Researcher: I'd like to start from the surface that the binder covers. The target is flavodoxin, from Eubacteriales, and the binder is a 76-residue, three-helix miniprotein.
Target sequence: MRTLIVYSTKYGTTEKCARILSEKLGGNTTLHNLKVSGTPDTNEFDTIIIGGSIYVGQMIKEVTDFCSNNTETLKNKKLGLFICCMRDKELAEQQLSTLYPKELLDKAMVKDYFGGEFIFSKMSFVDKLIAKVVAKAKEDVSTISEEKISSFANKIKAFA
Starting binder: QDFSYEITPEDLEEIERAMAEYLDNGGSVEDDPDYDVDEDEEDANDAYLYEIVGEDSFPKVIALKAKFRAAARRRQ

Modelled complex:
């Protein structure tokens, strides 16, 4: 099984999830960060996994562009989709179901959300203040689920 | 579960008071050690706040940040 994980990240959360996923898949797994490199060559890979974070209610642009520009190729691969988000349960599922093209959602063999992070060290004074007062946030929060990442990896391997 | 909070008038007063105190004690937008003027980084901070306050309250966040910048400029 030759697997490519295509992702984009602004804060490192999606990259962290992609690295954990890569370790659990093992073998011939390659990571491709769309923010650093352009469109990857997908010809050598049997399985493509796409991951992105949510930006102001929308999928991060690099992932959206990759999906829309490569729909034909992606429909012909074994396909996995994930998102990183702070939402949970029904709301996270709704984001997952609306933020990828329907053609890819219908083709994907595995799709899930992996959670997200809320990191004070990456916030300005005003941003921290708003988060503290409104959400009573006091410290960094991580909802990243290694259990979901492991389950996702196991499902991908079962289809290989 | 979710971070969709309504911003109350009491929240606004507390935030504005804290902003003024920060600036009166010599703080500035440019002196924030974690502040990055990179457009991608600023957009990502907005993404965090959007997740916390939700779509309906997010315009209030934008307004607060504008007030902070104006208050900082007046003190320079």
């Amino acid at each position: 099984m030759r697997t490519l994980i295509v992702y984009s990240t602004k804060y490192g959360t999606t990259e962290k999830c992609a690295r954990i996923l890569s370790e659990k898949l093992g073998g011939n797994t390659t990571l491709h960060n769309l923010k650093v490199s352009g469109t990857p060559d997908t010809n050598e890979f049997d399985t493509i996994i796409i991951g992105g974070s949510i930006y102001v209610g929308q999928m991060i642009k690099e992932v959206t562009d990759f999906c829309s520009n490569n729909t034909e190729t992606l429909k012909n691969k074994k396909l996995g989709l994930f998102i990183c988000c702070m939402r949970d349960k029904e709301l996270a599922e709704q984001q997952l179901s609306t933020l990828y093209p329907k053609e890819l959602l219908d083709k994907a063999m595995v799709k899930d959300y992996f959670g997200g992070e809320f990191i004070f060290s990456k916030m300005s004074f005003v941003d921290k203040l708003i988060a503290k007062v409104v959400a009573k946030a006091k410290e960094d929060v991580s909802t990243i689920s290694e259990e979901k990442i492991s389950s996702f990896a196991n499902k991908i391997k079962a289809f290989a | 579960q979710d971070f969709s909070y309504e911003i109350t008038p009491e929240d606004l007063e507390e935030i504005e008071r804290a902003m003024a105190e920060y600036l009166d004690n010599g703080g500035s937008v440019e002196d924030d050690p974690d502040y990055d003027v990179d457009e991608d980084e600023e957009d990502a901070n907005d993404a965090y706040l959007y997740e916390i306050v939700g779509e309906d309250s997010f315009p209030k966040v934008i307004a607060l940040k504008a007030k902070f910048r104006a208050a900082a400029r007046r003190r320079q």
What does that surface look like?

Modeller: Its core is a largely greasy helical stretch of the target, with F125, V126, L129, I130, V133 and V134 facing the binder. Loops carrying K10, Y11, Y55, V56, M86 and R87 surround it. Charge is mixed: K10, K35 and R87 are positive, E62 and D127 negative. The binder's helix 1 lies along L129 and V133, helix 2 spans the middle and reaches the loops, and helix 3 meets V126 and I130. Every structure and every verdict here comes from computation; nobody has measured this binding.

Researcher: The starting design is the current lead. Round one is Y22F/D46S/I52A. Y22 lies against the target's F125, D46 grazes V56, and I52 sits on F118 and A131. Which direction does predicted binding move?

Modeller: Nowhere; it stays flat in the predictions, and the current lead stands. F22 keeps F125, S46 now skims D127, and A52 holds F118 but loses A131. The whole pose shifts, costing the D40 salt bridge with K35 while E42 gains Y55. Those changes may offset one another, and the trio hides any single effect.

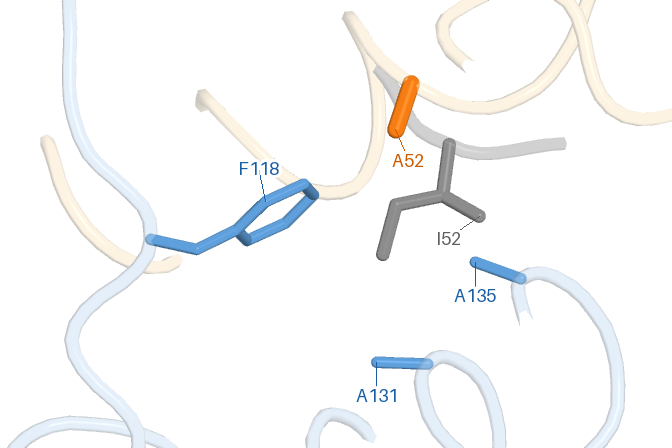
Close-up of I52A, old side chain gray and new one orange, with target residues F118, A131 and A135 in blue. The close-ups each come from a single predicted structure, whose polar contacts are dashed; the text goes by what most predictions agree on, which may be fewer bonds.

Researcher: Next, A18L alone. A18, on helix 1, touches the target's L129. Quick sanity check on the predicted effect: gain, loss, or wash?

Modeller: Wash, as modelled, so the lead is unchanged. L18 still meets only L129, and N45 loses its contact with D127. The extra greasy bulk probably adds little because it finds no new partner.

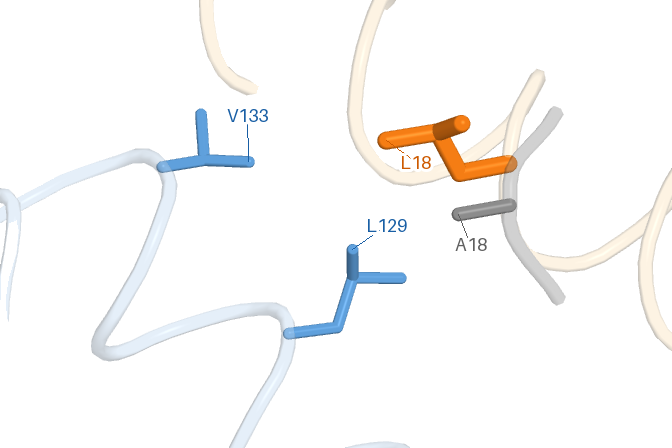
Close-up of A18L with target residues L129 and V133.

Researcher: Now D43E/I52Q/F68L. D43 skims K10 and Y55, I52 covers F118 and A131, and F68 on helix 3 rests on F125 and V126. What is your best estimate: does this strengthen, weaken or preserve binding?

Modeller: Weakens it, by this computed estimate, and the lead stays. E43 settles on Y55, Q52 merely skims A135, and L68 trades F125 for I130. A polar glutamine is plausibly a poor match for the greasy ground under position 52, but three mutations came together, so the blame can't be assigned.

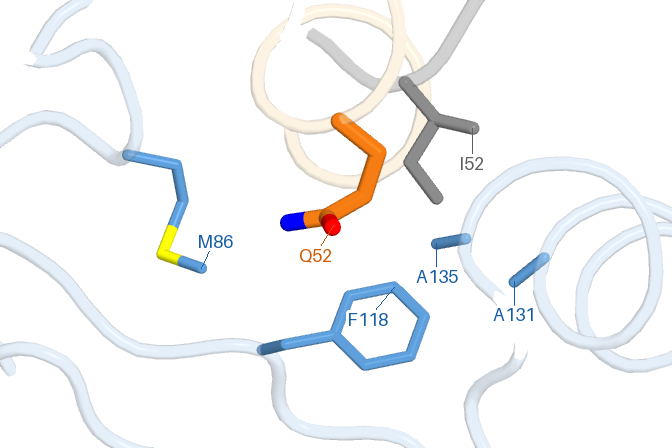
Close-up of I52Q with target residues M86, F118, A131 and A135.

Researcher: I'm working through a panel here, so your view helps: N45G. N45, on helix 2, hydrogen-bonds to Y11 and D127 of the target. Does the mutation make the binder stick better?

Modeller: Yes, predicted binding improves, and N45G becomes the current lead. G45 only brushes D127, and the D40 salt bridge with K35 disappears, while E42 gains Y55. The contacts don't explain a gain, since they include lost hydrogen bonds. Perhaps a smaller residue simply fits better here.

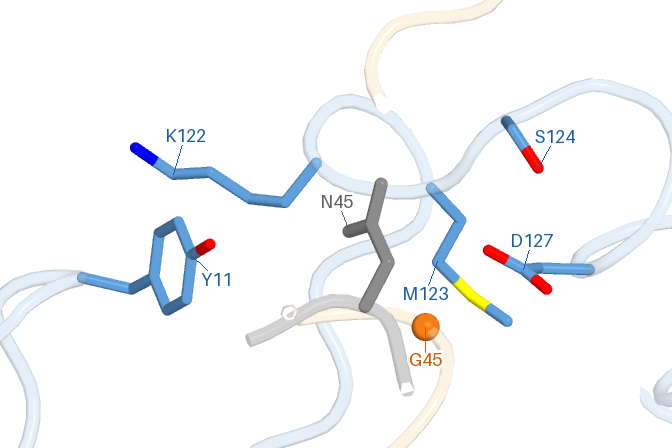
Close-up of N45G with target residues Y11, K122, M123, S124 and D127.

Researcher: On that lead, P33H/D43V/Y50V. P33 has no steady contact, and D43 sits near D127, negative beside negative. Y50 lies on V56 and G57, and its backbone hydrogen-bonds to R87. Which direction does binding move?

Modeller: Downward, according to the predictions; the lead is kept. H33 still finds no steady partner and V43 gains Y55. V50 keeps V56 but gives up G57 and the backbone bond to R87. Valine is smaller than tyrosine and likely covers less of that loop, though the round doesn't isolate it.

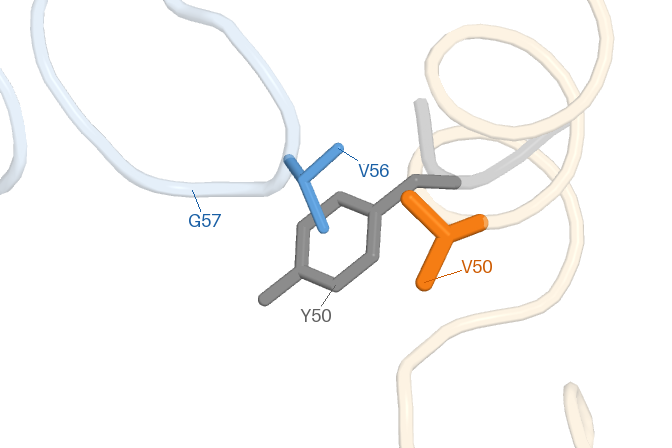
Close-up of Y50V with target residues V56 and G57.

Researcher: M19Q next, by itself. M19 rests on the target's V126 from helix 1. Gain, loss, or wash?

Modeller: Wash, in the predictions, and the lead doesn't change. Q19 only skims V126 and L129, and D32 loses its contact with S124. The methionine's greasy contact seems to contribute little.

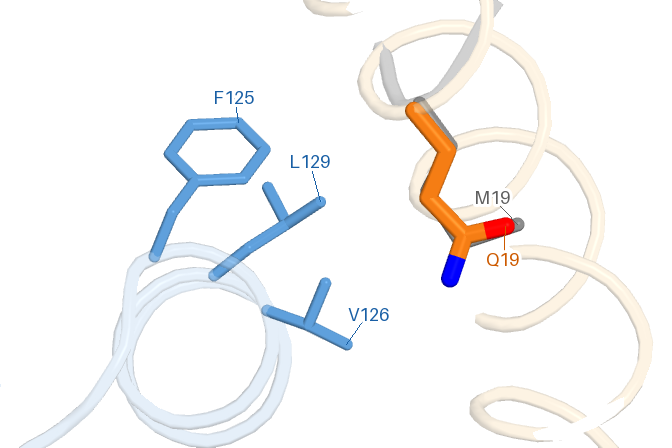
Close-up of M19Q with target residues F125, V126 and L129.

Researcher: Then D32E. D32, in the loop after helix 1, touches S124 and hydrogen-bonds to it. Would you estimate stronger, weaker or preserved binding?

Modeller: Preserved, by this computed estimate, with the lead as before. E32 still touches S124, and its side chain now hydrogen-bonds to the backbone of F125. Elsewhere, Y48 loses I119 and I52 loses F118. The charge is the same and one hydrogen bond replaces another, which may be why little changes.

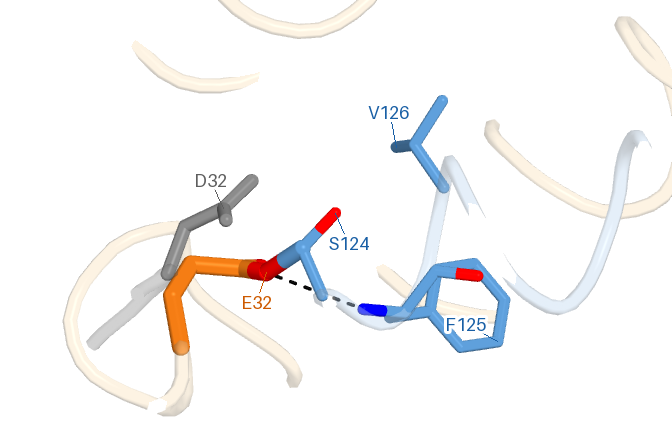
Close-up of D32E with target residues S124, F125 and V126.

Researcher: Another from the panel: F68H. F68 sits on V126 in this lead. Does histidine there make the binder stick better?

Modeller: No, predicted binding stays roughly where it was, and so does the lead. H68 holds V126, P33 picks up K122 and M123, and I52 lets go of A131. Histidine is also aromatic, which may let it stand in for phenylalanine.

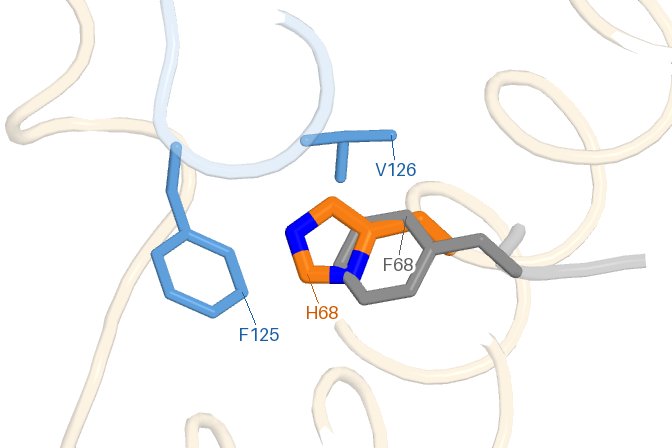
Close-up of F68H with target residues F125 and V126.

Researcher: Next is E6A/E14R/F58E. E6 brushes V134, E14 lies along V133, and F58 on helix 3 covers V56. Which way does binding go?

Modeller: Downward, as modelled, and the lead holds. A6 still brushes V134. R14 keeps V133 but comes near K136, positive beside positive, and E58 has no steady contact at all. That repulsion may contribute, though the three mutations can't be separated.

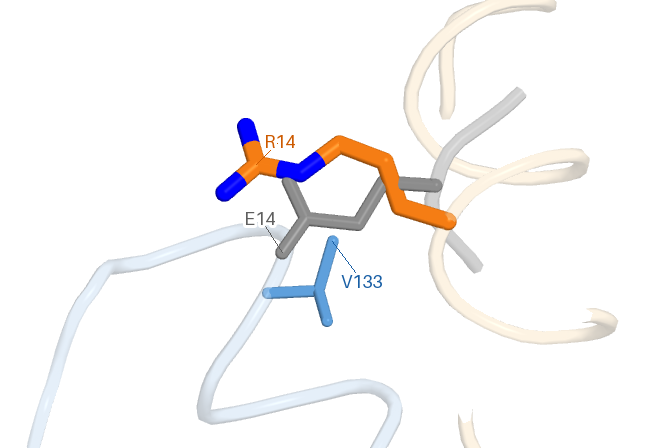
Close-up of E14R with target residue V133.

Researcher: Y22F/E42M/V53R. Y22 rests on F125. E42 makes backbone hydrogen bonds to K10 and Y11 and lies on Y55 and I60. V53 skims R87 and V134. Quick check: gain, loss, or wash?

Modeller: Loss, by prediction, so the lead remains. F22 keeps F125, but the pose shifts, and neither M42 nor R53 has a steady contact. L49 also loses D127 and A131. One possible factor is that methionine offers no negative charge beside K10; the round doesn't single it out.

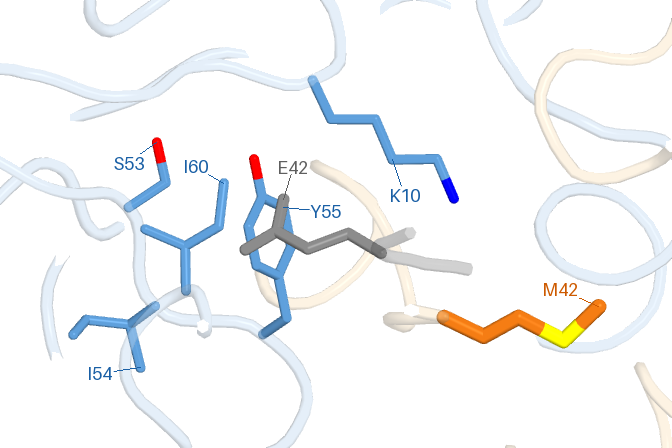
Close-up of E42M with target residues K10, S53, I54, Y55 and I60.

Researcher: Back to position 45 with G45H. The glycine just brushes D127. Does histidine strengthen, weaken or preserve binding, in your estimate?

Modeller: Weakens it, by this computed estimate; the lead keeps its glycine. H45 skims Y11, K122, M123 and D127 without settling on any. D40 gains salt bridges with K10 and K35, yet E42 loses Y55. The added bulk probably doesn't fit well here.

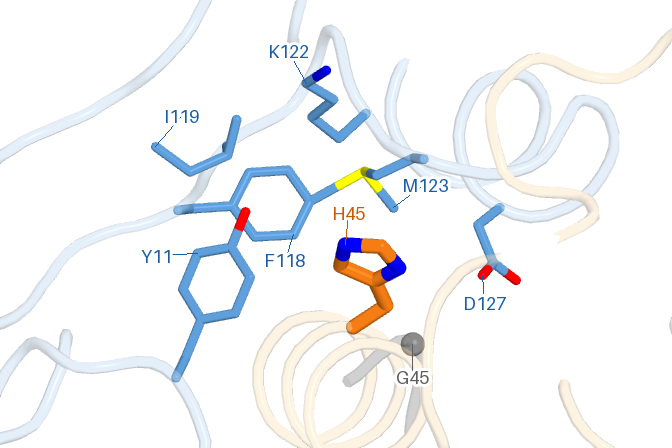
Close-up of G45H with target residues Y11, F118, I119, K122, M123 and D127.

Researcher: Also on the panel is S4D/D11Q/A18R. S4 brushes R87, D11 lies on V133, and A18 touches L129. Does the set make the binder stick better?

Modeller: Yes, predicted binding improves, and all three mutations enter the current lead. D4 forms a salt bridge with R87. Q11 keeps V133 and its side chain hydrogen-bonds to that residue's backbone, while R18 stays on L129. E42 also gains a salt bridge with K35. Opposite charges at D4 and R87 are a likely help, but no single mutation can claim the gain.

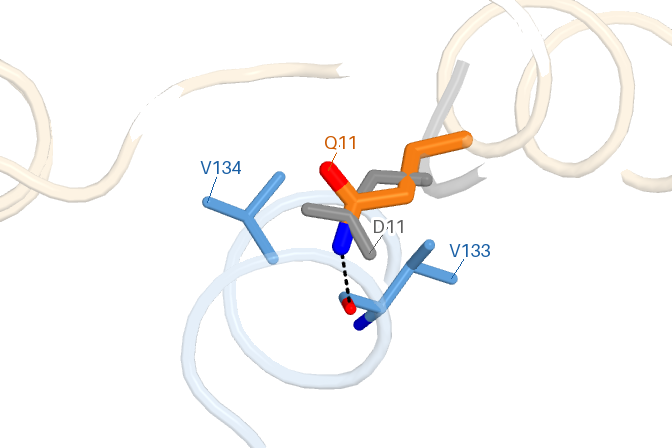
Close-up of D11Q with target residues V133 and V134.

Researcher: From there, Q11K/Y22N/D34T. Q11 has the contacts you just gave, Y22 rests on F125, and D34 sits near D127, like charge to like. Which direction does binding move?

Modeller: Nowhere; it is predicted to stay flat, and the lead is untouched. K11 covers V133 and V134 and hydrogen-bonds to the backbone of V134. N22 still reaches F125, and T34 skims K122, M123 and S124. Lysine seems able to replace glutamine's hydrogen bond with one of its own, though opposing effects could be hidden in the trio.

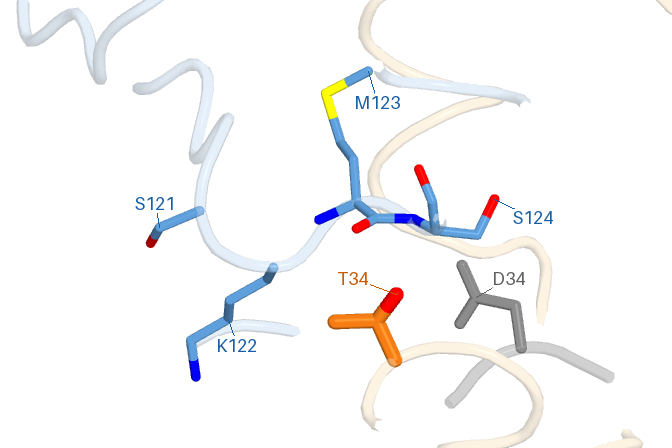
Close-up of D34T, the old binder laid onto the new pose, with target residues S121, K122, M123 and S124.

Researcher: I7F/D32K/Y50H now. I7 sits on V134, D32 on S124, and Y50 on V56 and G57. Gain, loss, or wash?

Modeller: Loss, in the predictions, and the lead survives. F7 keeps V134, K32 only brushes S124, and H50 keeps V56 without G57. E51 gains a side-chain hydrogen bond to the backbone of M86, but D4 loses its salt bridge with R87. That lost charge pair may matter, though the cause stays open.

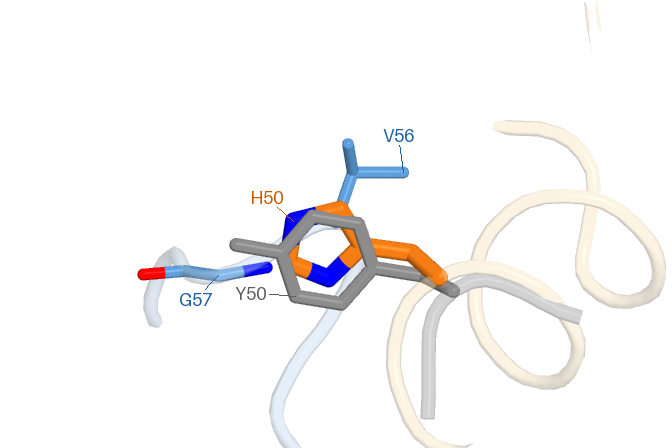
Close-up of Y50H with target residues V56 and G57.

Researcher: Next, D32E/I52L/F68H. D32 touches S124, I52 skims F118 and A135, and F68 covers F125 and V126. Is your best estimate stronger, weaker or preserved?

Modeller: Stronger, by this computed estimate, and the trio joins the current lead. E32 touches S124 and F125 and hydrogen-bonds to the latter's backbone. L52 rests on A131 and A135, and H68 keeps V126 alone. D32E and F68H were each flat on an earlier lead, so greasy L52 may be contributing, but it wasn't tried alone.

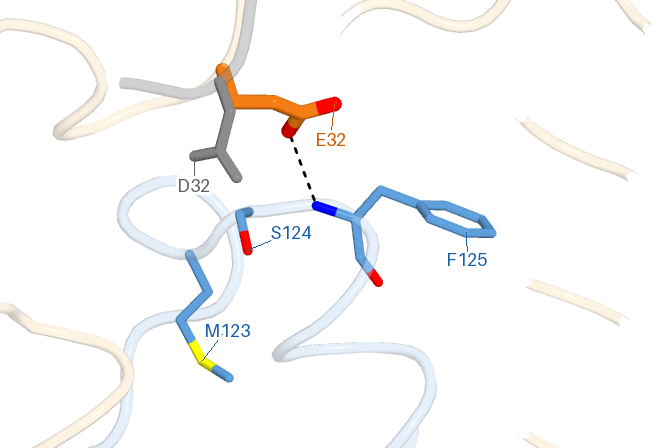
Close-up of D32E with target residues M123, S124 and F125.

Researcher: Here's E42F/E51G/L52R. E42 has its backbone bonds to K10 and Y11, a salt bridge with K35, and contact with Y55 and I60. E51 pairs with R87 through a salt bridge and a backbone hydrogen bond, and touches F118. L52 lies on A131 and A135. Does the binder stick better?

Modeller: No, predicted binding gets much worse, and the lead stays. F42 lies on Y55, V56 and Q58 and keeps only the K10 backbone bond. G51 brushes R87, and R52 holds A135 alone. D4 loses R87 too. Removing two negative charges that face K35 and R87 is a plausible cause, with the shares unknown.

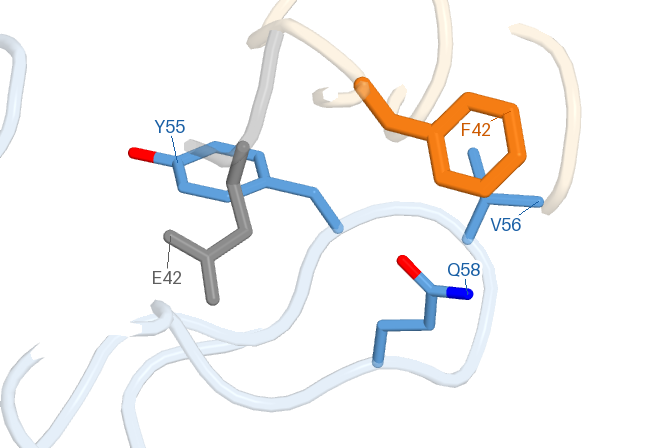
Close-up of E42F, the old binder laid onto the new pose, with target residues Y55, V56 and Q58.

Researcher: A single mutation again, L49I. L49 lies on D127, I130 and A131. Which direction?

Modeller: Downward, by prediction, so the lead keeps its leucine. I49 holds all three contacts and adds M123, so its own contacts don't explain the drop. Elsewhere, E42 loses its salt bridge with K35, which may be part of the cost.

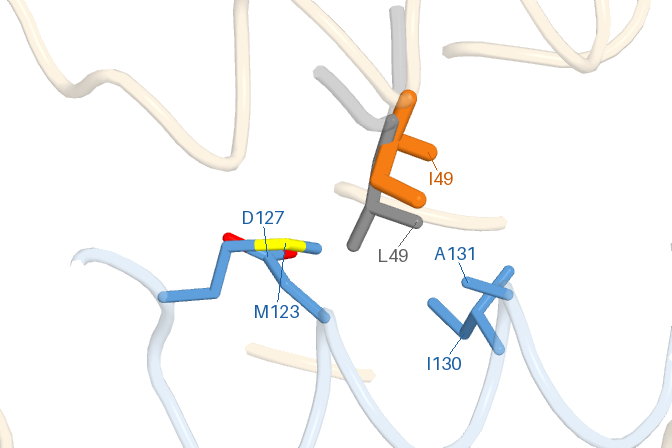
Close-up of L49I with target residues M123, D127, I130 and A131.

Researcher: Q11Y/Y50I/E51Q. Q11 touches V133 and hydrogen-bonds to its backbone, Y50 lies on V56 and G57, and E51 pairs with R87. Gain, loss, or wash?

Modeller: Loss, and a large one as modelled; the lead stands. Y11 covers V133 and V134 without the hydrogen bond, and I50 keeps just V56. Q51 hydrogen-bonds through its side chain to the backbone of M86. Uncharged glutamine can't form a salt bridge with R87, a likely but unisolated factor.

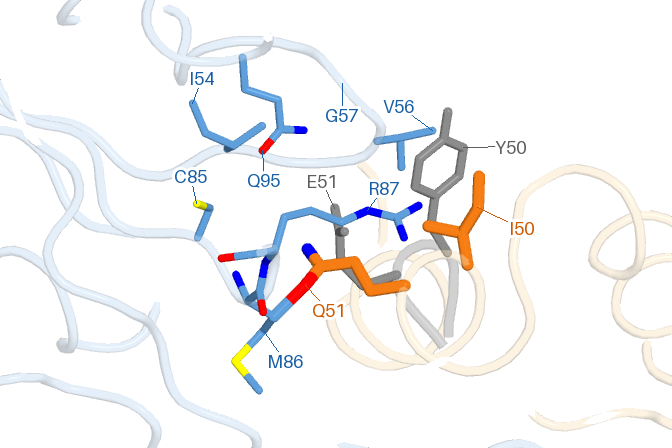
Close-up of Y50I/E51Q with target residues I54, V56, G57, C85, M86, R87 and Q95.

Researcher: And D4S/G45N/P59A. D4 pairs with R87, G45 skims M123 and D127, and P59 has no steady contact. Stronger, weaker or preserved?

Modeller: Much weaker, by this computed estimate, and the lead is retained. S4 only brushes R87, N45 settles on M123, and A59 still touches nothing steadily. E42 loses its salt bridge with K35. Serine carries no charge to pair with R87, which may account for some of the drop.

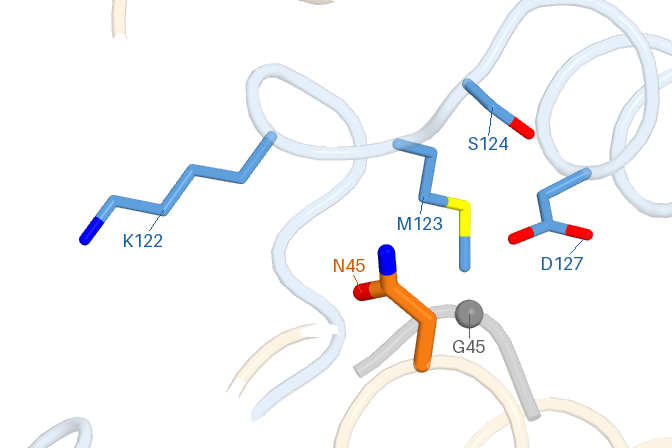
Close-up of G45N with target residues K122, M123, S124 and D127.

Researcher: So which design comes out on top?

Modeller: The lead from the D32E/I52L/F68H round. Against the start it carries S4D/D11Q/A18R/D32E/N45G/I52L/F68H, and it is predicted to bind far better, with a confidently modelled interface.
Final binder: QDFDYEITPEQLEEIERRMAEYLDNGGSVEDEPDYDVDEDEEDAGDAYLYELVGEDSFPKVIALKAKHRAAARRRQ

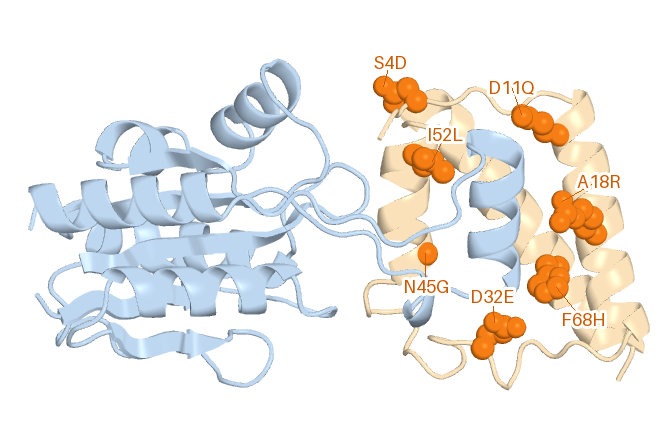
The whole final complex, target pale blue and binder pale orange, with side chains that differ from the start as orange spheres.

Researcher: What does this target want from a binder?

Modeller: The predictions favor negative side chains facing its positive loops: D4 and E51 toward R87, E42 toward K35. Every replacement tried there in a lead that had those salt bridges came in a losing group, so the pattern is consistent but never isolated. In the middle of helix 2, they favor leucine at 49, where isoleucine alone loses, and probably a greasy residue at 52, where glutamine and arginine appear only in losing groups. Position 45 wants glycine: it gains alone, and histidine alone loses. Y50 looks worth keeping on V56 and G57, since valine, histidine and isoleucine all sit in losing groups.

Other positions are more forgiving. M19 tolerates glutamine, 32 accepts aspartate or glutamate, and 68 accepts phenylalanine or histidine. At 11, glutamine or lysine looks safer than tyrosine. What to avoid, as far as the predictions go, is bulk at 45, lost negative charge near R87 and K35, and polar or charged side chains over the greasy patch at 52.